The target is an Mth938-like domain-containing protein from Burkholderiales. Its site here is made of loops and nearby helices, and offers acidic side chains and exposed backbone to an antibody Fv.

Target sequence: MKLHAERIEGTNAIARHGKDGVMVNGVQFTSSVVVPWTGLVTLWPVARFADLNTEHFAALAQHEPELILFGSGEKLRFPPASLLRTLIDRRIGFETMDTAAACRTYNVLLSEGRNVVAGLLFEH

Starting design: VH: EVKLQESGPGLVAPSQSLSITCTVSGFSLTSKILNWVRQPPGKGLEWLGMISGDGYTSYNSALKSRLSISKDNSKSQVFLKMNSLQTDDTARYYCARAQRIDTSLAMLYWGQGTSVTVSS VL: DIELTQSPASLAVSLGQRATISCRASKSVTRSWGNTLFWYQQKPGQPPKLLIYLASNRASGVPDRFWGSGSGTDFTLNIHPVEEEDAATYYCQHRYASTYTFGAGTKLEIK

Predicted structure:
Amino acid sequence: MKLHAERIEGTNAIARHGKDGVMVNGVQFTSSVVVPWTGLVTLWPVARFADLNTEHFAALAQHEPELILFGSGEKLRFPPASLLRTLIDRRIGFETMDTAAACRTYNVLLSEGRNVVAGLLFEH
Amino acid sequence: EVKLQESGPGLVAPSQSLSITCTVSGFSLTSKILNWVRQPPGKGLEWLGMISGDGYTSYNSALKSRLSISKDNSKSQVFLKMNSLQTDDTARYYCARAQRIDTSLAMLYWGQGTSVTVSS
Amino acid sequence: DIELTQSPASLAVSLGQRATISCRASKSVTRSWGNTLFWYQQKPGQPPKLLIYLASNRASGVPDRFWGSGSGTDFTLNIHPVEEEDAATYYCQHRYASTYTFGAGTKLEIK
Repeated sequence: MKLHAERIEGTNAIARHGKDGVMVNGVQFTSSVVVPWTGLVTLWPVARFADLNTEHFAALAQHEPELILFGSGEKLRFPPASLLRTLIDRRIGFETMDTAAACRTYNVLLSEGRNVVAGLLFEH
Repeated sequence: EVKLQESGPGLVAPSQSLSITCTVSGFSLTSKILNWVRQPPGKGLEWLGMISGDGYTSYNSALKSRLSISKDNSKSQVFLKMNSLQTDDTARYYCARAQRIDTSLAMLYWGQGTSVTVSS
Repeated sequence: DIELTQSPASLAVSLGQRATISCRASKSVTRSWGNTLFWYQQKPGQPPKLLIYLASNRASGVPDRFWGSGSGTDFTLNIHPVEEEDAATYYCQHRYASTYTFGAGTKLEIK
């Protein structure tokens, strides 16, 4: 339906964020999500930091971002470098912070026109 | 080896529609952003729009109502359609692939372009 | 929207001399991660070729005689010494999100 195509031309600003999730484009997400600067906001099928694998991080590279922001949940936690192989091989910038900081940093970079993708972990 | 090649109709009448195909090789369309850029004879470059690996599109706001970009991943082809052609749409049309270089994206790979003349 | 104004529209330079090409942005293109301005070279009958990224970095294979400088709204591309193969049109470019904007171009001729 062409109405949806017009809706996706904007950028994906995070309107609200909290411990329970984020709101993007009028939609509330309560589980882990991938938020690209443009395009569809998708579920990130991981609910716990310990369950992160190389495929989860590789999925963040799908739109050829200039920078990936990883929100590691309520606390800052660094993934092992072995999980980042796809990103390292592609030389994609990668920054880790807690999820609240990632949302704020994402919005700043988005407002500057950066092609940024946020992988936001929510553990419930 | 990354290659991009445009093909189009050459000559098109005013008020008709333009269709141009970009055929790619050496990479998968599911993982890369493809851009369309045109250049009128003797003039500068004008960005028209893009399609992402997921199929998400973005267009030059001045031309948006007349443009459509689509692709067929299995055929390695990206398509540009432009409606309601006028003579000032005469240009060489390029496809170009965005590539990350250091901390930024730039159009590193370009096709040779295909010439389109809009004339009665 | 950001507009890019290039000057001069054309210039003729003798072999071995210096060419200086200017690009002025209507608003600052300096960002927290760098100066988001790029230079492309286009020789007659060829597609554009990336020359300089993020204002001052040479793309792979670009000779040292090309260099870019500037920040904010004012940028330059310098070519020294100018060689025969440098006859081309040079474009500055800015990108904001998925949108690309090009300057009108500067034609360099060898006299």

Binder residues are marked HC (heavy chain) or LC (light chain), and numbering is sequential along each chain. The structures, and the effects on binding judged from them, are all computed rather than measured.

HC Leu105, in CDR-H3, packs against target Glu66 and Asn115 and bonds to Glu66 through its backbone. In CDR-L1, LC Arg31 holds target Glu112, and LC Trp33 lies against Glu112 and Arg114. What follows from HC Leu105Asn with LC Arg31Ser/Trp33Phe?

Prediction: The variant ranks far worse, with no reliable pose. Lost nonpolar surface and charge may both matter, but the substitutions cannot be separated.

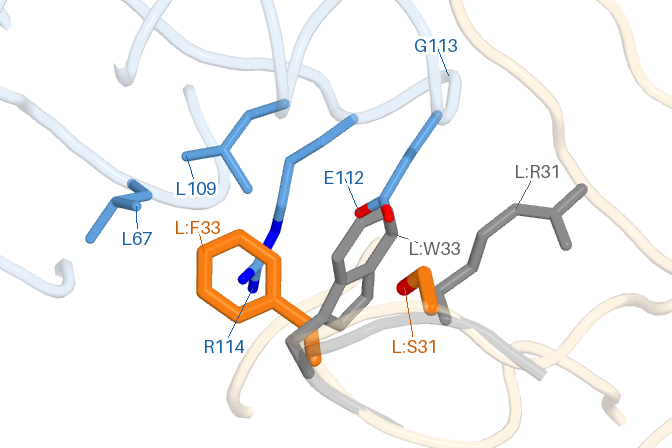
LC Arg31Ser/Trp33Phe overlaid on the earlier pose, with old side chains gray, new ones orange, and target residues, including Glu112 and Arg114, blue. In every panel, a dashed line is a polar contact in that particular model; the description keeps to bonds found in a majority of the models.

HC Arg100, in CDR-H3, bonds to the backbone of target Arg91 and rests on Ile92, while LC Ser32 hydrogen-bonds to target Glu112. How does HC Arg100Lys/Leu105Tyr with LC Ser32Ile fare?

Prediction: The calculation strongly disfavors it and leaves its placement uncertain. Isoleucine lacks serine's hydroxyl and tyrosine may crowd the leucine's space, though neither is tested alone.

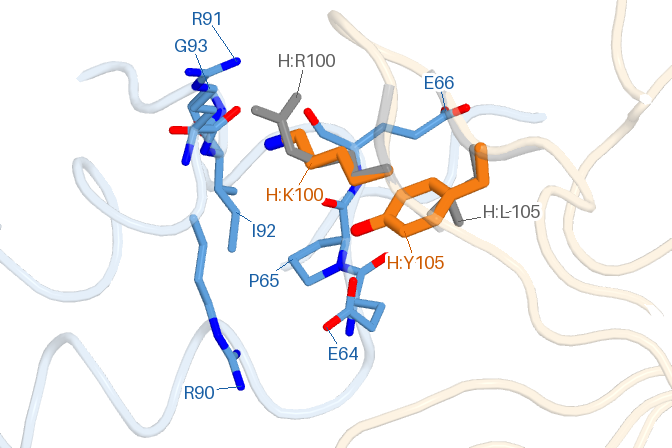
HC Arg100Lys/Leu105Tyr superposed on the earlier pose, near target Glu66, Arg91 and Ile92.

HC Thr103, in CDR-H3, bonds to target Arg114 through its backbone. What does HC Thr103Gln do?

Prediction: It ranks worse, and the complex is no longer confidently modelled. Glutamine has the same backbone groups, so the contact does not explain the result.

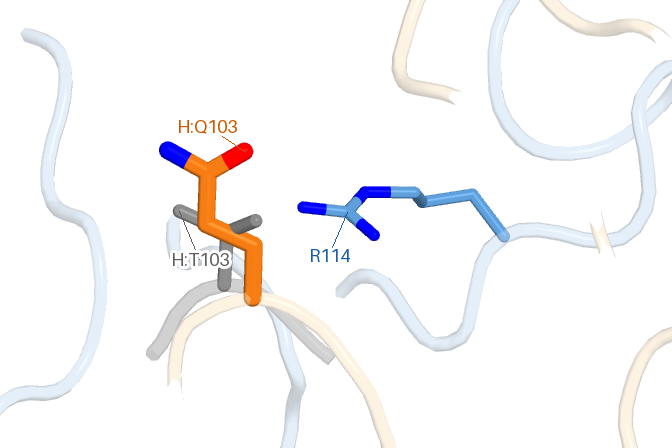
HC Thr103Gln beside target Arg114.

What about HC Arg100Gln alone, where arginine meets target Arg91 and Ile92?

Prediction: Predicted affinity is far lower, and no dependable pose emerges. Glutamine may fail to reproduce the backbone hydrogen bond in this version of the loop.

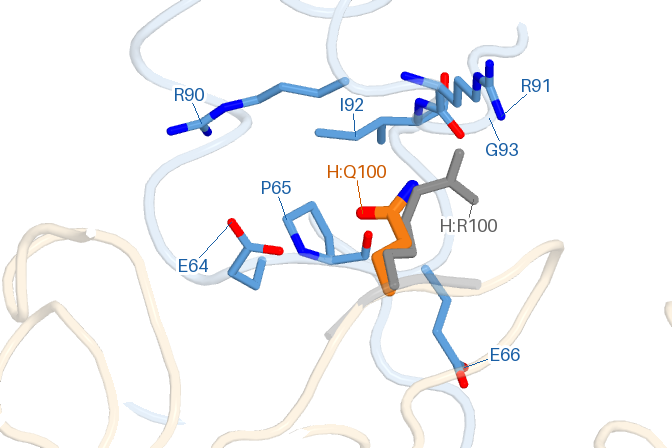
HC Arg100Gln laid onto the earlier pose, near target Arg91 and Ile92.

How does HC Arg100Tyr/Leu105Ser compare, changing both that arginine and the leucine against target Glu66 and Asn115?

Prediction: It is far inferior by the score, without a settled pose. A rigid ring may suit the arginine's place poorly, and serine offers little packing surface; either could be responsible.

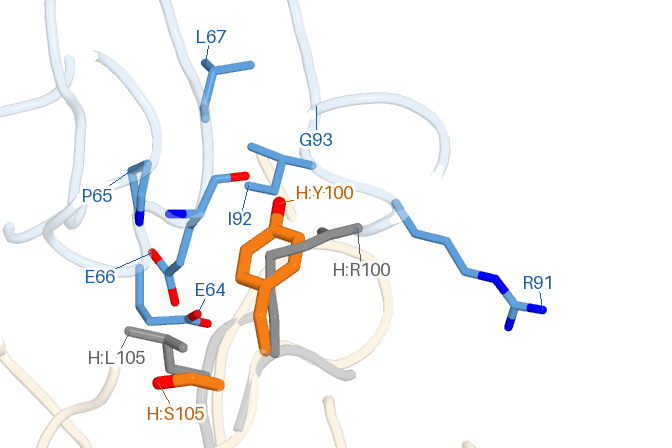
HC Arg100Tyr/Leu105Ser on the earlier pose, near target Glu66, Arg91 and Ile92.

HC Lys32, in CDR-H1, forms a salt bridge with target Glu64, while HC Thr57, in CDR-H2, has no lasting contact. What comes of HC Lys32Met/Thr57Arg?

Prediction: The pair ranks far worse and cannot be placed reliably. Uncharged methionine cannot keep the salt bridge, a plausible cause, although the new arginine may contribute.

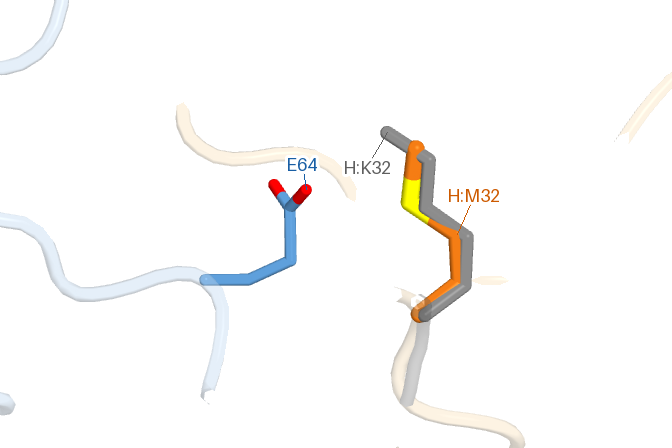
HC Lys32Met overlaid on the earlier pose, beside target Glu64.

And HC Thr57Asn alone, at that position away from the target?

Prediction: The ranking is essentially unchanged, so the starting design remains the running best. The asparagine also makes no steady contact, which probably explains the indifference, though LC Trp33 picks up target Gly113.

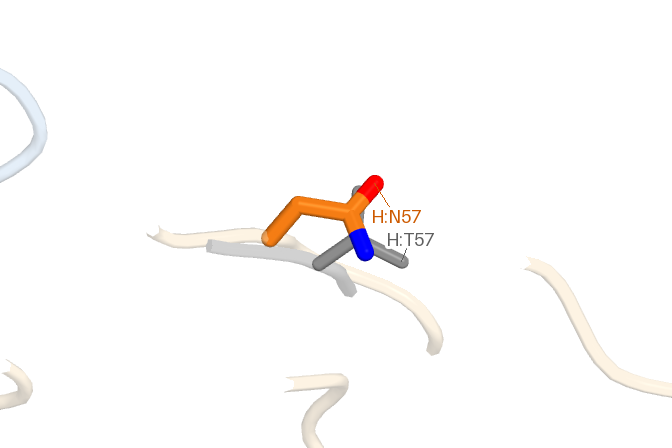
HC Thr57Asn, with no target residue near enough to be drawn.

In CDR-H3, HC Ala98 has no persistent contact and HC Ser104 hydrogen-bonds to target Glu66. What is the effect of HC Ala98Ile/Ser104Thr?

Prediction: The pair ranks far better and becomes the running best. Threonine keeps the bond to Glu66, isoleucine only grazes target Glu64, and HC Asp54 loses its bond to target His63. These contacts hardly explain the gain. Both new side chains branch near the backbone, so either might steady the loop.

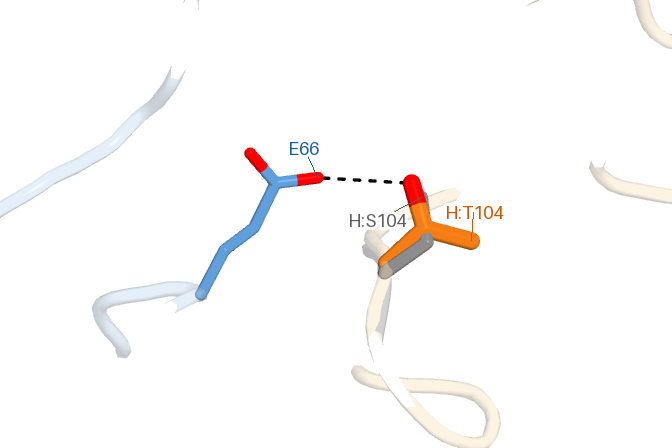
HC Ser104Thr beside target Glu66.

LC Arg95, in CDR-L3, forms a salt bridge with target Glu66 and bonds to Asn115 and the Gly113 backbone. HC Thr104 and HC Leu105 also meet Glu66. What happens with HC Thr104Ser/Leu105Phe and LC Arg95Glu?

Prediction: The variant is strongly disfavored, and its pose is uncertain. Glutamate facing Glu66 would turn attraction into repulsion, a likely cause, though the HC substitutions may share the cost.

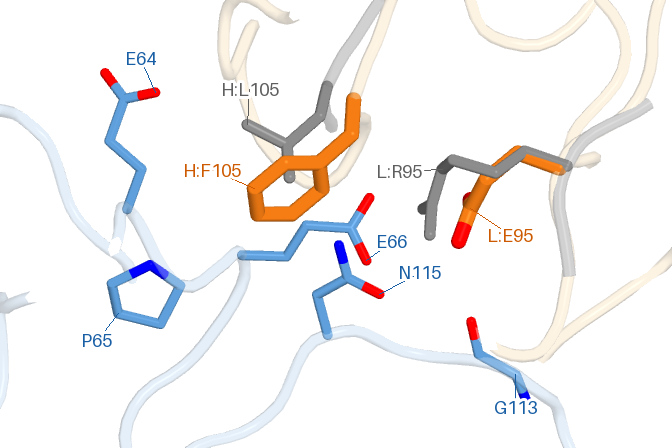
HC Leu105Phe and LC Arg95Glu superposed on the earlier pose, near target Glu66, Gly113 and Asn115.

HC Ser31, in CDR-H1, brushes target Glu64, and HC Thr103 still bonds to target Arg114. Where does HC Ser31Asn/Thr103Gln land?

Prediction: It ranks far worse. The asparagine packs against target Gln62, and the glutamine keeps the backbone bond to Arg114. HC Tyr56 trades target Leu40 for Gly10 and Thr38, and LC Trp33 leaves target Leu109. The binder may sit differently, but the contacts give no clear cause.

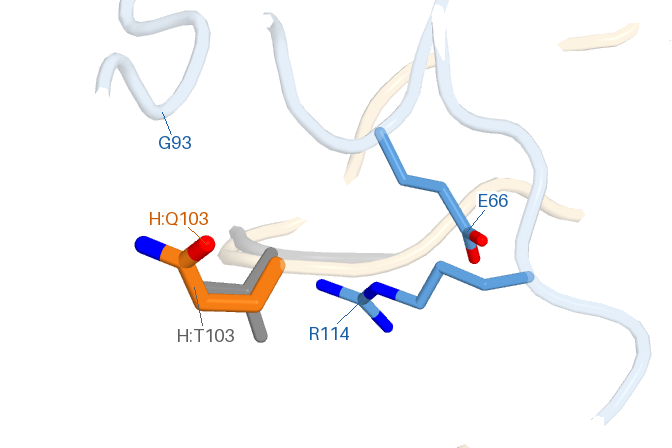
HC Thr103Gln near target Glu66, Gly93 and Arg114.

HC Gly53, in CDR-H2, makes no steady contact, whereas LC Arg95 pairs with target Glu66. How about HC Gly53Ala with LC Arg95Gln?

Prediction: Modelled affinity is far lower, with no trustworthy pose. Neutral glutamine gives up the salt bridge, again suggesting a need for positive charge, but alanine could also strain CDR-H2.

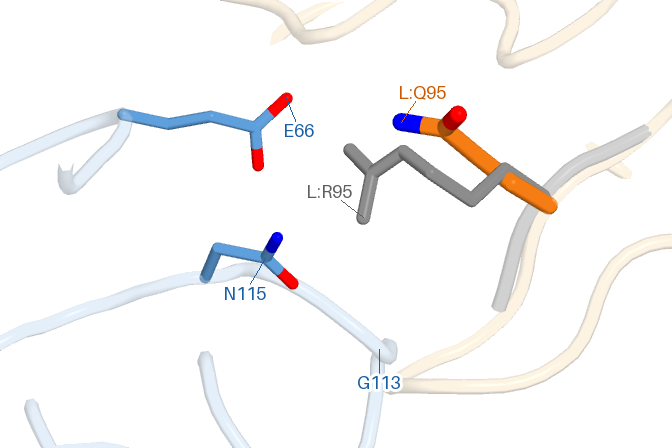
LC Arg95Gln laid onto the earlier pose, near target Glu66, Gly113 and Asn115.

HC Thr104 bonds to target Glu66, LC Arg31 holds target Glu112, and LC Trp33 covers target Leu109 and Glu112 through Arg114. What does HC Thr104Val with LC Arg31Ser/Trp33Ser bring?

Prediction: By the score it is far inferior, and its placement is unresolved. Valine has threonine's shape without the hydroxyl, and the serines remove much of CDR-L1's surface. Any of these losses could matter.

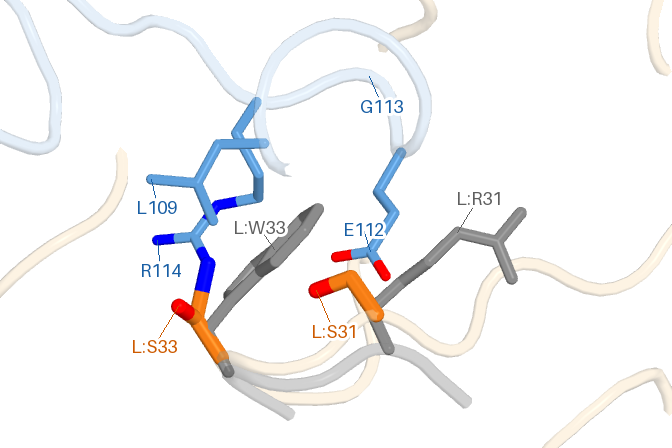
LC Arg31Ser/Trp33Ser near target Leu109, Glu112, Gly113 and Arg114.

HC Arg100 now bonds to the backbone of target Pro65 and rests on Ile92. HC Thr103 meets target Arg114, and LC Arg95 pairs with target Glu66. How does HC Arg100Asn/Thr103Gln with LC Arg95Lys compare?

Prediction: The calculation favors it, and all three substitutions join the running best. Asparagine keeps the arginine's contacts, so charge appears dispensable at HC 100. Lysine retains Glu66 and Asn115 but loses the Gly113 bond, while the LC Ala97 backbone gains a bond to Asn115. Glutamine keeps Arg114, packs against target Gly93 and adds a backbone-to-backbone bond with target Arg91. Since earlier variants carrying it ranked worse, its fit probably depends on its neighbors, perhaps the smaller residue at HC 100. No single substitution can take the credit.

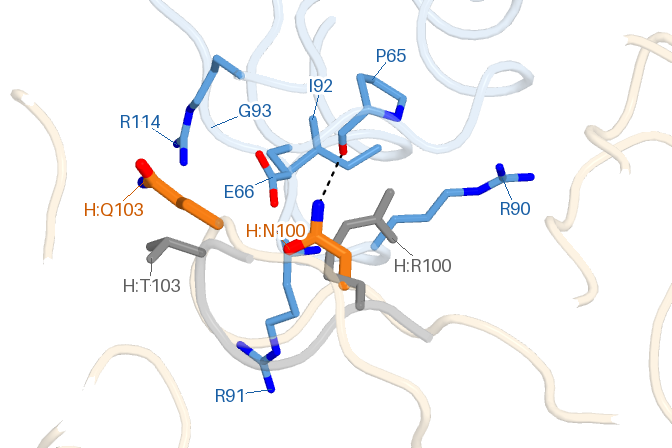
HC Arg100Asn/Thr103Gln near target Pro65, Arg91, Ile92, Gly93 and Arg114.

HC Tyr56, in CDR-H2, packs against target Thr38 and Gly39 and bonds to the Gly10 backbone. What does HC Tyr56Ile do?

Prediction: It ranks better and is carried forward. Isoleucine keeps only Gly39, and LC Trp33 loses target Gly113. However, the HC Ser31 backbone gains a bond to target Arg90, and HC Asn100 now packs against target Arg91. The smaller side chain may let the heavy chain settle toward those arginines.

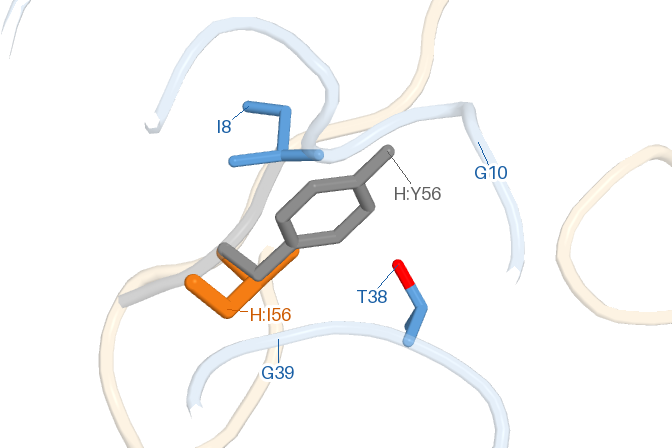
HC Tyr56Ile near target Ile8, Gly10, Thr38 and Gly39.

The overall best carries HC Tyr56Ile/Ala98Ile/Arg100Asn/Thr103Gln/Ser104Thr and LC Arg95Lys. It ranks far better than the start, with a confidently predicted interface.

Final design: VH: EVKLQESGPGLVAPSQSLSITCTVSGFSLTSKILNWVRQPPGKGLEWLGMISGDGITSYNSALKSRLSISKDNSKSQVFLKMNSLQTDDTARYYCARIQNIDQTLAMLYWGQGTSVTVSS VL: DIELTQSPASLAVSLGQRATISCRASKSVTRSWGNTLFWYQQKPGQPPKLLIYLASNRASGVPDRFWGSGSGTDFTLNIHPVEEEDAATYYCQHKYASTYTFGAGTKLEIK

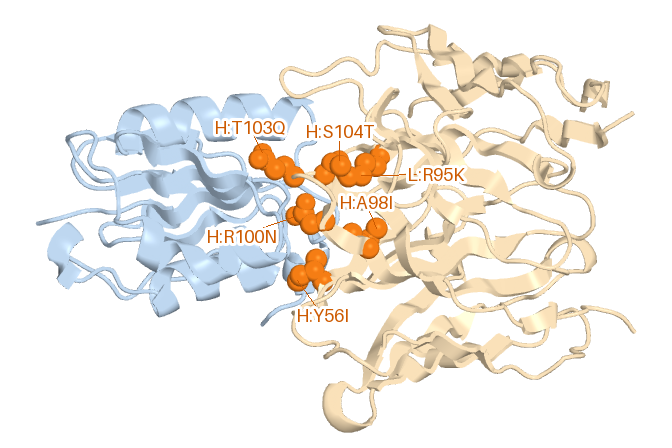
The whole final complex, with the target pale blue, the binder pale orange and the changed side chains as orange spheres.

What does this target want? The predictions favor surrounding its Glu66 with a positive charge at LC 95, a hydroxyl at HC 104 and leucine at HC 105. They retain HC Lys32 against target Glu64, despite its closeness to target Arg90, and HC Lys64 against target Glu9. Around target Glu112 they keep LC Arg31, the hydroxyl of LC Ser32 and the broad ring of LC Trp33, while LC Tyr96 and LC Ala97 bond to the neighboring target backbone.

They also favor compact, branched isoleucine at HC 56, isoleucine at HC 98 together with threonine at HC 104, and the amides HC Asn100 and HC Gln103 alongside LC Lys95. Disfavored variants include those that remove or reverse the charges facing the target's glutamates, shrink the CDR-L1 side chains or replace HC Leu105, though these changes were tried only in combination. Glutamine at HC 100 or HC 103 is disfavored on its own in the starting design, so the predictions favor choosing CDR-H3 residues as a group.